User: The target is a TIGR00725 family protein.

Target sequence: MDRPYVAVIGAGQATPEQERVAERVGALLAEAGAVLVSGGRGGVMLASCRGAYERGGTTVGLLPGADRAEGNPFLTVALPTGMGELRNGLVARTADGLIAVGGGWGTLSEIGFAMRLGRPLAAVGSWTVSGPEAGLSYPTVETAEAAVSLVLRQLS

Starting binder sequence: SIVKRVTYRSKKYGPIAVIPADANEEPIAAALRVLNVKLLALFGGTVDEDDLEPIGEKDEPVRLN

Co-folded model of the target and the binder:
Amino acid sequence: MDRPYVAVIGAGQATPEQERVAERVGALLAEAGAVLVSGGRGGVMLASCRGAYERGGTTVGLLPGADRAEGNPFLTVALPTGMGELRNGLVARTADGLIAVGGGWGTLSEIGFAMRLGRPLAAVGSWTVSGPEAGLSYPTVETAEAAVSLVLRQLS
Amino acid sequence: SIVKRVTYRSKKYGPIAVIPADANEEPIAAALRVLNVKLLALFGGTVDEDDLEPIGEKDEPVRLN
């Protein structure tokens, strides 16, 4: 059976707590046999890729520029897209599910794509979003373990 | 430690993926999945492993802490 692809999105400049949560998310995804999808840069992206890579997981980075050198050192596979911030849509579209840890406007854009695409999404200390239509929410949880469990259950 | 990475290019469409030289089936499948999401969006088509041609390689250190 195909492995689940789970994106970890979040703060480009992570706090120590965000780094800890993201690294734990990455480790748990690798232990569950999931492939981690990332924008491949720093902060939450780096921490989650490190967590997964150190547990033998496969990590895939969709980089904004044209050169692998822009990616963090914990990517198994890199796709230098050359698309700049537009690659955020590819991150969400590639993933079967997503976990958000903190984050700013780039993270919000990926949340928007995820919700538009109907992807399971769990947030840890990230955006709370409301809109004019019903069904425009996603769960916020307190821990890496809860986030990973929630997303993977929806993908089984 | 040192990891050798190979840059592959889609012969049909041009975009690249960077994959470990000793990759087994899983990293290759992951690269194709990601590449094909982009190719489908931009060109309306997809490729398989036979379309990937090596165009360069590079040894890169990886630090594990």
């Amino acid at each position: 059976m195909d492995r689940p692809y789970v994106a970890v999105i979040g703060a480009g400049q992570a706090t120590p707590e965000q780094e800890r949560v993201a690294e734990r998310v990455g480790a748990l995804l690798a232990e569950a046999g999931a492939v981690l999808v990332s924008g491949g840069r720093g902060g939450v992206m780096l921490a989650s890729c490190r967590g997964a890579y150190e547990r033998g997981g496969t990590t895939v980075g969709l980089l904004p520029g044209a050169d692998r050198a822009e990616g963090n050192p914990f990517l198994t596979v890199a796709l230098p897209t050359g698309m700049g911030e537009l690659r955020n849509g590819l991150v969400a579209r590639t993933a079967d599910g997503l976990i958000a840890v903190g984050g700013g406007w780039g993270t919000l854009s990926e949340i928007g794509f995820a919700m538009r695409l109907g992807r399971p999404l769990a947030a840890v200390g990230s955006w709370t979003v409301s809109g004019p239509e019903a069904g425009l929410s996603y769960p916020t949880v307190e821990t890496a373990e809860a986030a990973v469990s929630l997303v993977l259950r929806q993908l089984s | 430690s040192i990891v050798k990475r190979v840059t592959y290019r889609s012969k049909k469409y041009g975009p690249i993926a960077v994959i470990p030289a000793d990759a087994n089936e899983e990293p290759i499948a992951a690269a194709l999945r990601v590449l094909n999401v982009k190719l489908l969006a931009l060109f309306g088509g997809t490729v398989d492993e036979d379309d990937l041609e090596p165009i360069g390689e590079k040894d890169e250190p990886v630090r594990l802490n």

Advisor: Every structure and change in binding described here is predicted, not measured.

User: In the first round, should the binder replacement p.Val34Ala be considered a downgrade?

Advisor: No, it is a predicted upgrade and becomes the working design. In the binder's helix, Val34 rests against target Val60, Leu62 and Leu79. Alanine gives up Val60, but binder Ala17, Val37 and Lys38 gain contacts with target Leu79, Leu90 and Met83, respectively. The smaller side chain probably lets its neighbours settle closer.

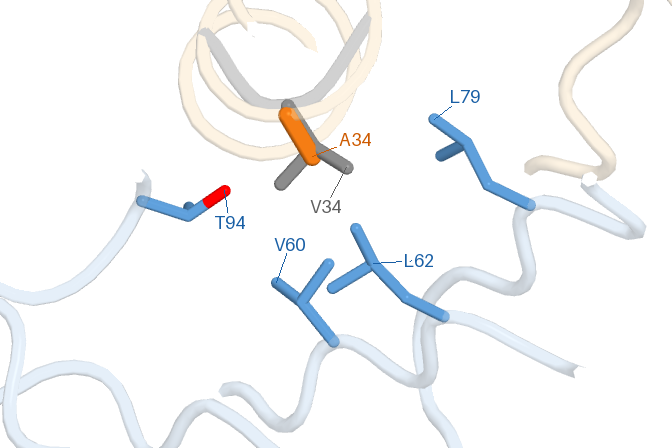
Binder p.Val34Ala, old side chain gray and new orange, with target Val60, Leu62, Leu79 and Thr94 in blue. Dashes in these pictures mark polar contacts in a single prediction; the text follows the consensus of the predictions, so the two can differ.

User: Does p.Ala29Leu + p.Pro61Met bring stronger binding?

Advisor: No, predicted binding weakens sharply. Binder helix position 29 only grazes target Tyr5 either way, and strand residue Met61 brushes target Pro73 where proline had no lasting contact. Binder Val18 loses target Pro80, while other contacts form elsewhere. These shifts do not explain so large a loss.

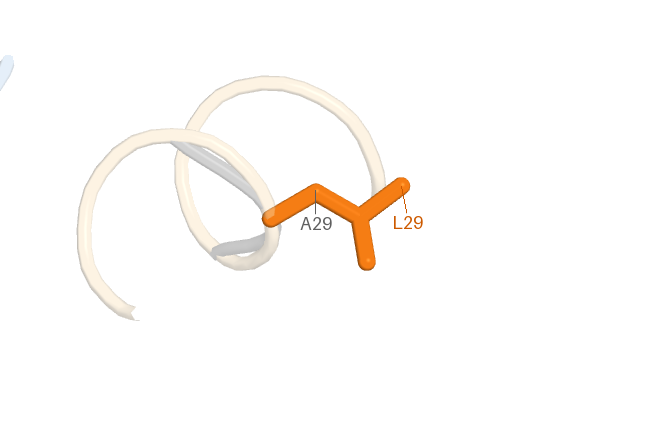
Binder p.Ala29Leu, with no target residue near enough to draw.

User: Any binding penalty from p.Ala34Ile + p.Leu64Phe + p.Asn65Gly?

Advisor: Yes, a large predicted penalty, with no reliable bound arrangement. Isoleucine may crowd target Leu62 and Leu79, where binder Ala34 fits. The tail changes too, including Leu64, which touches target Tyr53, so the cause is uncertain.

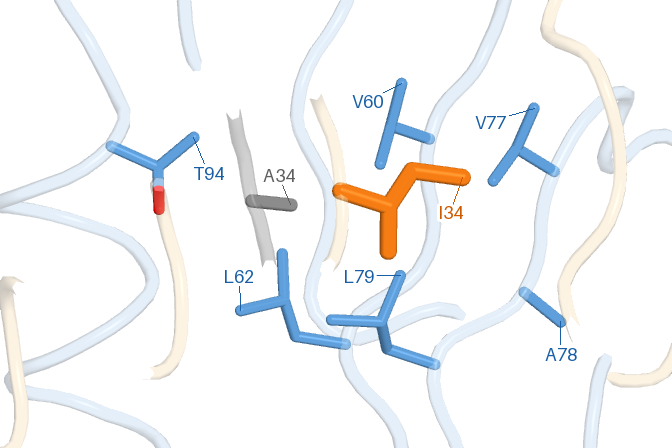
Binder p.Ala34Ile overlaid on the earlier pose, near target Val60, Leu62 and Leu79.

User: Is p.Glu26Arg + p.Arg33Val a downgrade?

Advisor: Yes, a steep predicted downgrade, leaving the binder's placement uncertain. Both helix residues normally form salt bridges: binder Glu26 with target Arg3, and binder Arg33 with target Asp96. Arginine at 26 would face a like charge, and valine at 33 has no charge to offer.

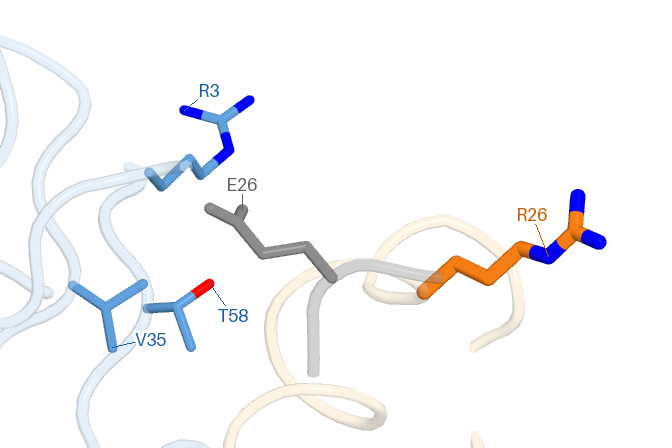
Binder p.Glu26Arg overlaid on the earlier pose, near target Arg3, Val35 and Thr58.

User: Does p.Arg33Leu + p.Glu60Trp strengthen binding?

Advisor: No, modelled binding is far weaker, and no convincing complex emerges. Leucine cannot reproduce binder Arg33's salt bridge or its hydrogen bond to the target's Thr94 backbone. Tryptophan likewise removes the charge pairing binder strand residue Glu60 with target Arg68. Either loss could matter.

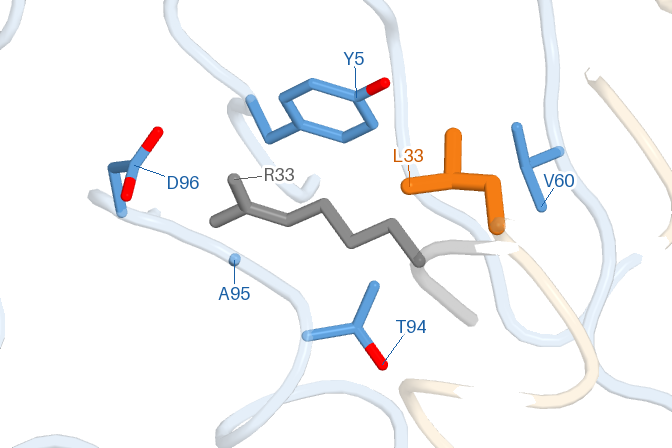
Binder p.Arg33Leu overlaid on the earlier pose, near target Tyr5, Thr94 and Asp96.

User: Any penalty from p.Ala17Tyr + p.Ala30Met + p.Ala31Val?

Advisor: Yes, a heavy one is predicted, with no dependable pose. Binder Ala17, on a strand, meets target Leu79, while helix residues Ala30 and Ala31 meet target Tyr5 and Val77. Enlarging all three plausibly pushes the surfaces apart.

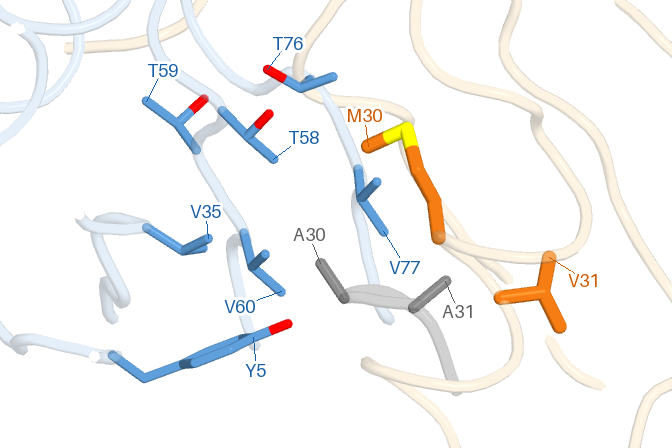
Binder p.Ala30Met + p.Ala31Val overlaid on the earlier pose, near target Tyr5 and Val77.

User: Should p.Ala30Leu + p.Arg33Tyr count as a downgrade?

Advisor: Yes, a major predicted downgrade, without a clear docking position. Binder Ala30 and Arg33 both lie against target Tyr5. Leucine may crowd that ring, while tyrosine at 33 cannot keep the salt bridge to target Asp96.

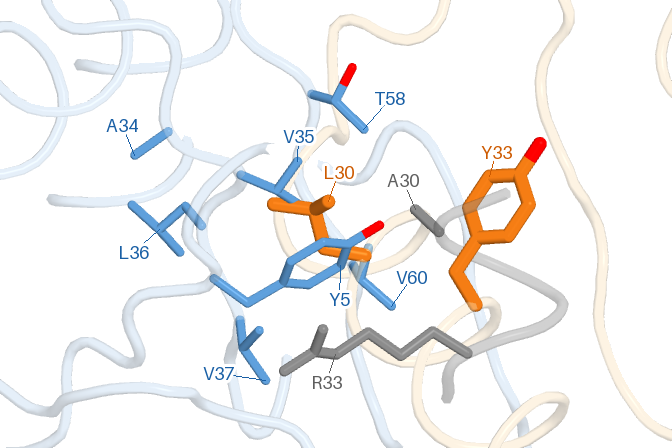
Binder p.Ala30Leu + p.Arg33Tyr overlaid on the earlier pose, near target Tyr5, Val35 and Val60.

User: Does p.Lys38Gln + p.Val62Ile bring stronger binding?

Advisor: Yes, stronger binding is predicted, and both join the working design. Binder helix residue Lys38 touches target Met83 and Leu90 and hydrogen-bonds to the Thr81 backbone; glutamine instead nestles against Thr81 and Leu90. Binder loop position 62 loses its contact with target Tyr53. This round alone cannot divide the credit.

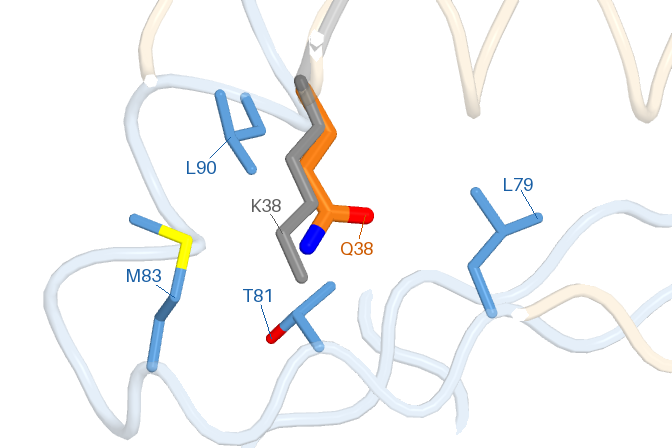
Binder p.Lys38Gln with target Leu79, Thr81, Met83 and Leu90.

User: Any penalty from the reversal p.Gln38Lys?

Advisor: Yes, a predicted penalty, so Gln38 stays. Lysine recovers the hydrogen bond to target Thr81 and the contact with Met83, yet fares worse. A neutral amide may be easier than a charge to shelter beside the target's hydrophobic Leu90.

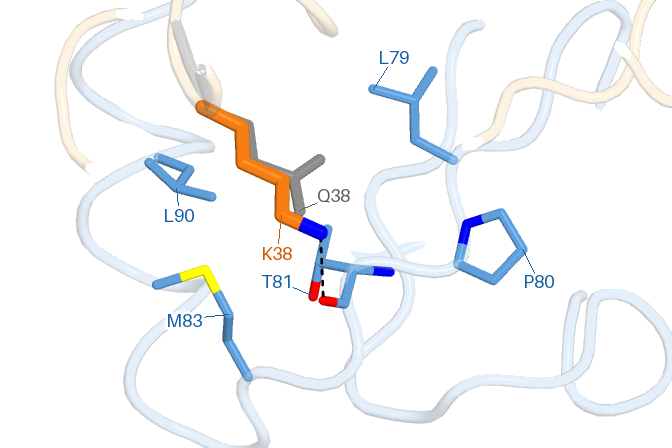
Binder p.Gln38Lys with target Thr81, Met83 and Leu90.

User: Is p.Ala34Gln a step down from the working design?

Advisor: Yes, a long step down in predicted binding, with no trustworthy pose. Binder Ala34 faces target Leu79 in a hydrophobic patch, where glutamine is probably too long and too polar. Since valine also trails alanine, this position seems to favor a small side chain.

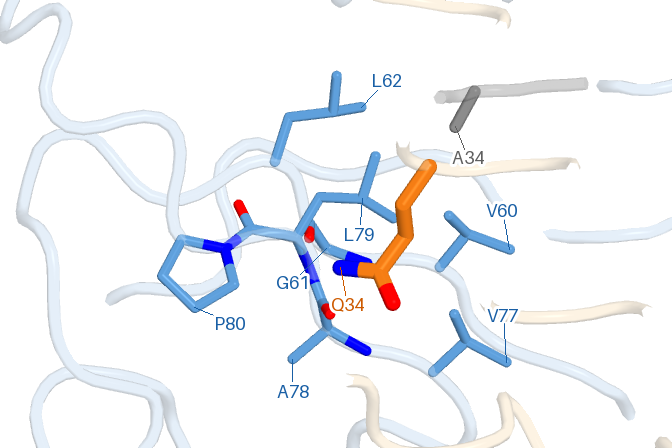
Binder p.Ala34Gln overlaid on the earlier pose, near target Val60, Leu62 and Leu79.

User: Does p.Val18Glu + p.Glu26Asp tighten binding?

Advisor: No, computed binding drops greatly, and the complex is unresolved. Binder strand residue Val18 touches target Arg68 and Pro80 and pairs backbone to backbone with Ala78. Glutamate generally suits strands less well, and the shorter Asp26 may struggle to reach target Arg3 and Thr58.

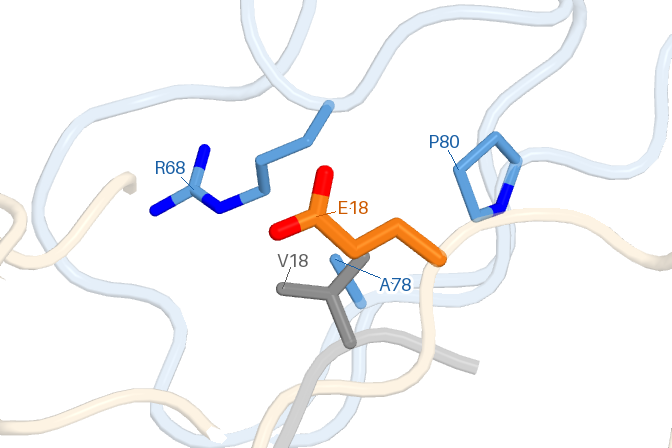
Binder p.Val18Glu overlaid on the earlier pose, near target Arg68, Ala78 and Pro80.

User: Any cost to p.Glu26Ile + p.Ala30Ile + p.Arg33Ile?

Advisor: Yes, a large predicted cost, with no settled placement. The binder's helix loses the charges that pair with target Arg3 and Asp96, and gains bulk beside target Tyr5. Extra hydrophobic surface apparently cannot compensate.

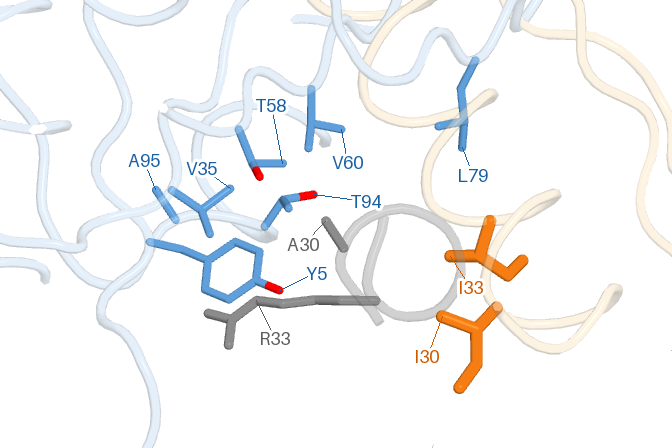
Binder p.Ala30Ile + p.Arg33Ile overlaid on the earlier pose, near target Tyr5 and Thr94.

User: Should p.Ala17Val + p.Val18Leu + p.Glu26Asp be considered a downgrade?

Advisor: Yes, a severe one in the prediction, which cannot place the binder reliably. Two replacements enlarge the binder strand running along target Ala78 to Pro80, and the third shortens the partner of target Arg3. Asp26 recurs in poor variants, making it a suspect, though it is not isolated.

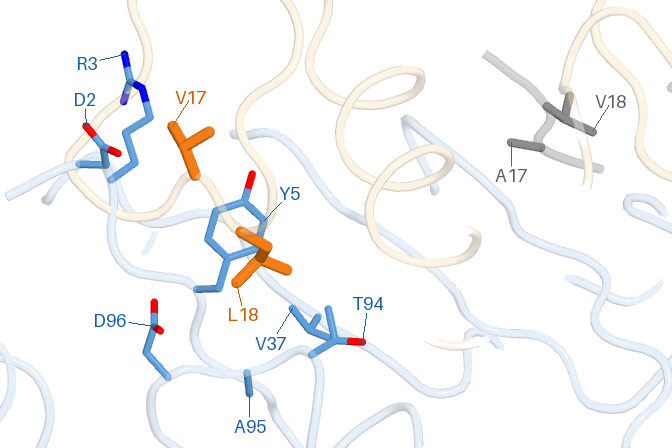
Binder p.Ala17Val + p.Val18Leu overlaid on the earlier pose, with target Arg3, Tyr5, Thr94 and Asp96.

User: Does p.Ile62Val bring stronger binding?

Advisor: No, predicted binding roughly matches the working design, which keeps Ile62. Valine restores the loop's contact with target Tyr53 to no evident benefit. That supports Gln38 as the source of the earlier paired gain.

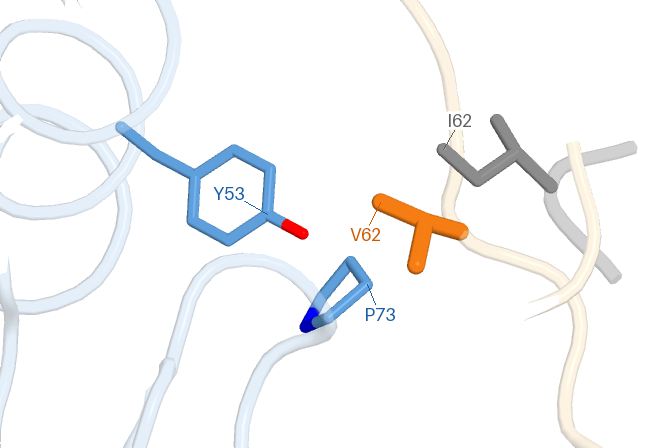
Binder p.Ile62Val with target Tyr53 and Pro73.

User: Any penalty from p.Ala17Val + p.Pro27Ile + p.Ile62Asn?

Advisor: None; it is a predicted bonus, and all three enter the working design. Binder positions 17 and 27 keep their partners, target Leu79 and Thr76, while 62 still has no lasting contact. Binder Ile19 and Leu64 now reach target Val77 and Tyr53, and Gln38 hydrogen-bonds to the target's Thr81 backbone, although binder Val18, Glu26 and Ala34 each lose some packing. Valine suits strands and removing proline may steady the helix, but no single replacement can be credited.

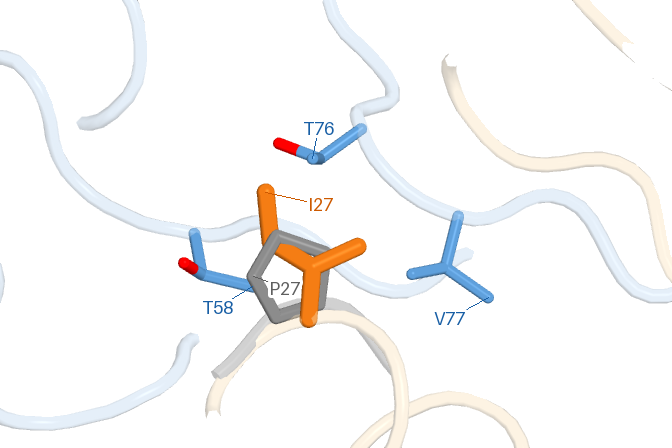
Binder p.Pro27Ile with target Thr58, Thr76 and Val77.

User: Is p.Arg5Gln + p.Arg33Pro + p.Glu60Arg a downgrade?

Advisor: Yes, a large predicted downgrade. Binder Pro33 still touches target Tyr5 but loses the bonds to Thr94 and Asp96, and may distort the helix. Binder Arg60 turns a salt bridge with target Arg68 into a meeting of like charges. On the binder's first strand, Gln5 removes a positive charge near that same arginine but forfeits a hydrogen bond to the target's Leu75 backbone.

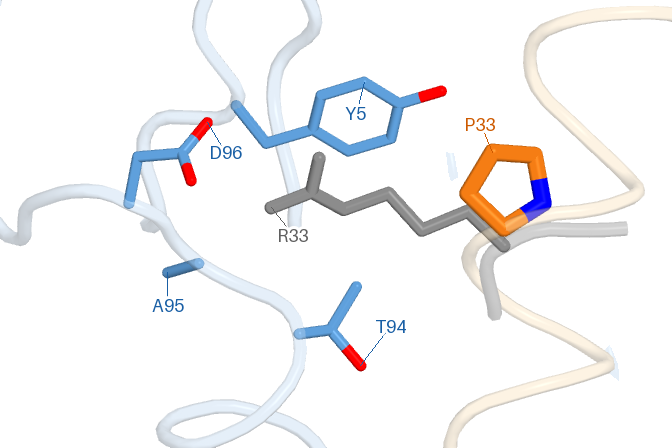
Binder p.Arg33Pro with target Tyr5, Thr94 and Asp96.

User: Does p.Ile19Leu + p.Ala31Leu + p.Gln38Trp strengthen binding?

Advisor: No, expected binding is much weaker. Binder Leu19 only skims target Val77, where isoleucine sits firmly. Binder Leu31 and Trp38 both reach target Leu79, but position 38 loses its hydrogen bond to target Thr81. The added bulk may spoil the fit.

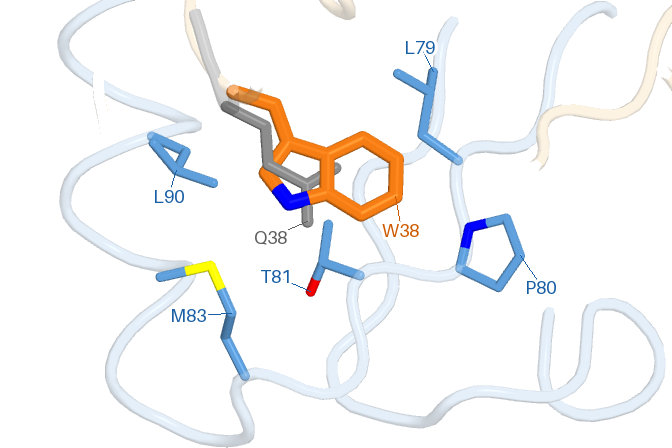
Binder p.Gln38Trp with target Leu79, Thr81 and Leu90.

User: Any penalty from p.Ala31Leu alone?

Advisor: Yes, a large predicted penalty. Like alanine, leucine touches target Val77, but binder Ile16 and Val17 lose target Pro80 and Leu79, and binder Arg5 loses its bond to target Leu75. Despite new contacts elsewhere, leucine seems to wedge the binder's strands away. It could account for the previous round by itself, leaving the effects of Leu19 and Trp38 open.

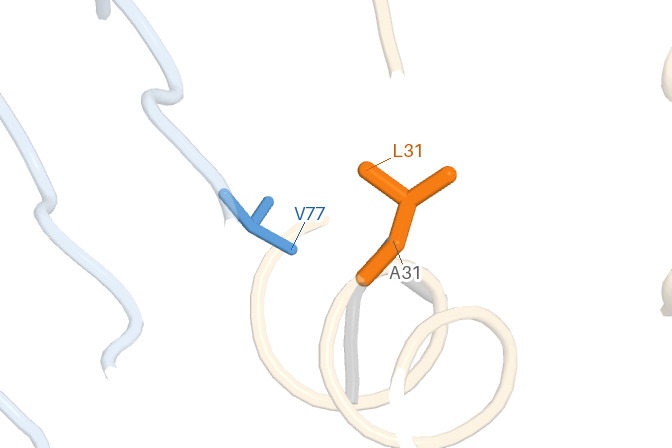
Binder p.Ala31Leu with target Val77.

User: Which design comes out best, and what does this target want?

Advisor: The best carries p.Ala17Val + p.Pro27Ile + p.Val34Ala + p.Lys38Gln + p.Val62Asn. Its predicted binding is far better than the start's, and its interface is confidently modelled.

Final binder sequence: SIVKRVTYRSKKYGPIVVIPADANEEIIAAALRALNVQLLALFGGTVDEDDLEPIGEKDEPNRLN

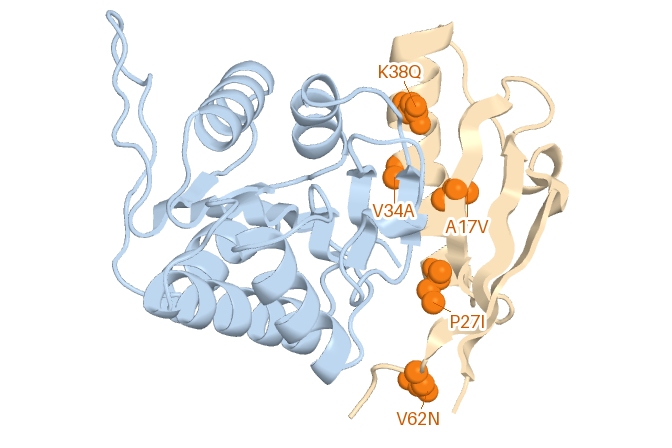
The final complex, target pale blue and binder pale orange, with side chains that differ from the start as orange spheres.

The predictions favor a binder strand and helix lying close against the target's Thr76 to Pro80 stretch. Binder positions 16 to 20 supply nonpolar side chains, with Val18 pairing to the target's Ala78 backbone, while helix residues Ile27, Leu35 and Val37 add hydrophobic contact. Single replacements give the clearest preferences: small alanines at binder 31 and 34, and neutral glutamine over lysine at 38.

Combined replacements suggest, less directly, keeping binder Ala30 small beside target Tyr5 and preserving the salt bridges from binder Glu26, Arg33 and Glu60 to target Arg3, Asp96 and Arg68, respectively. Binder position 62 appears tolerant. The predictions disfavor bulk at the helix's closely fitting alanines, proline in mid-helix, and removing or reversing those paired charges.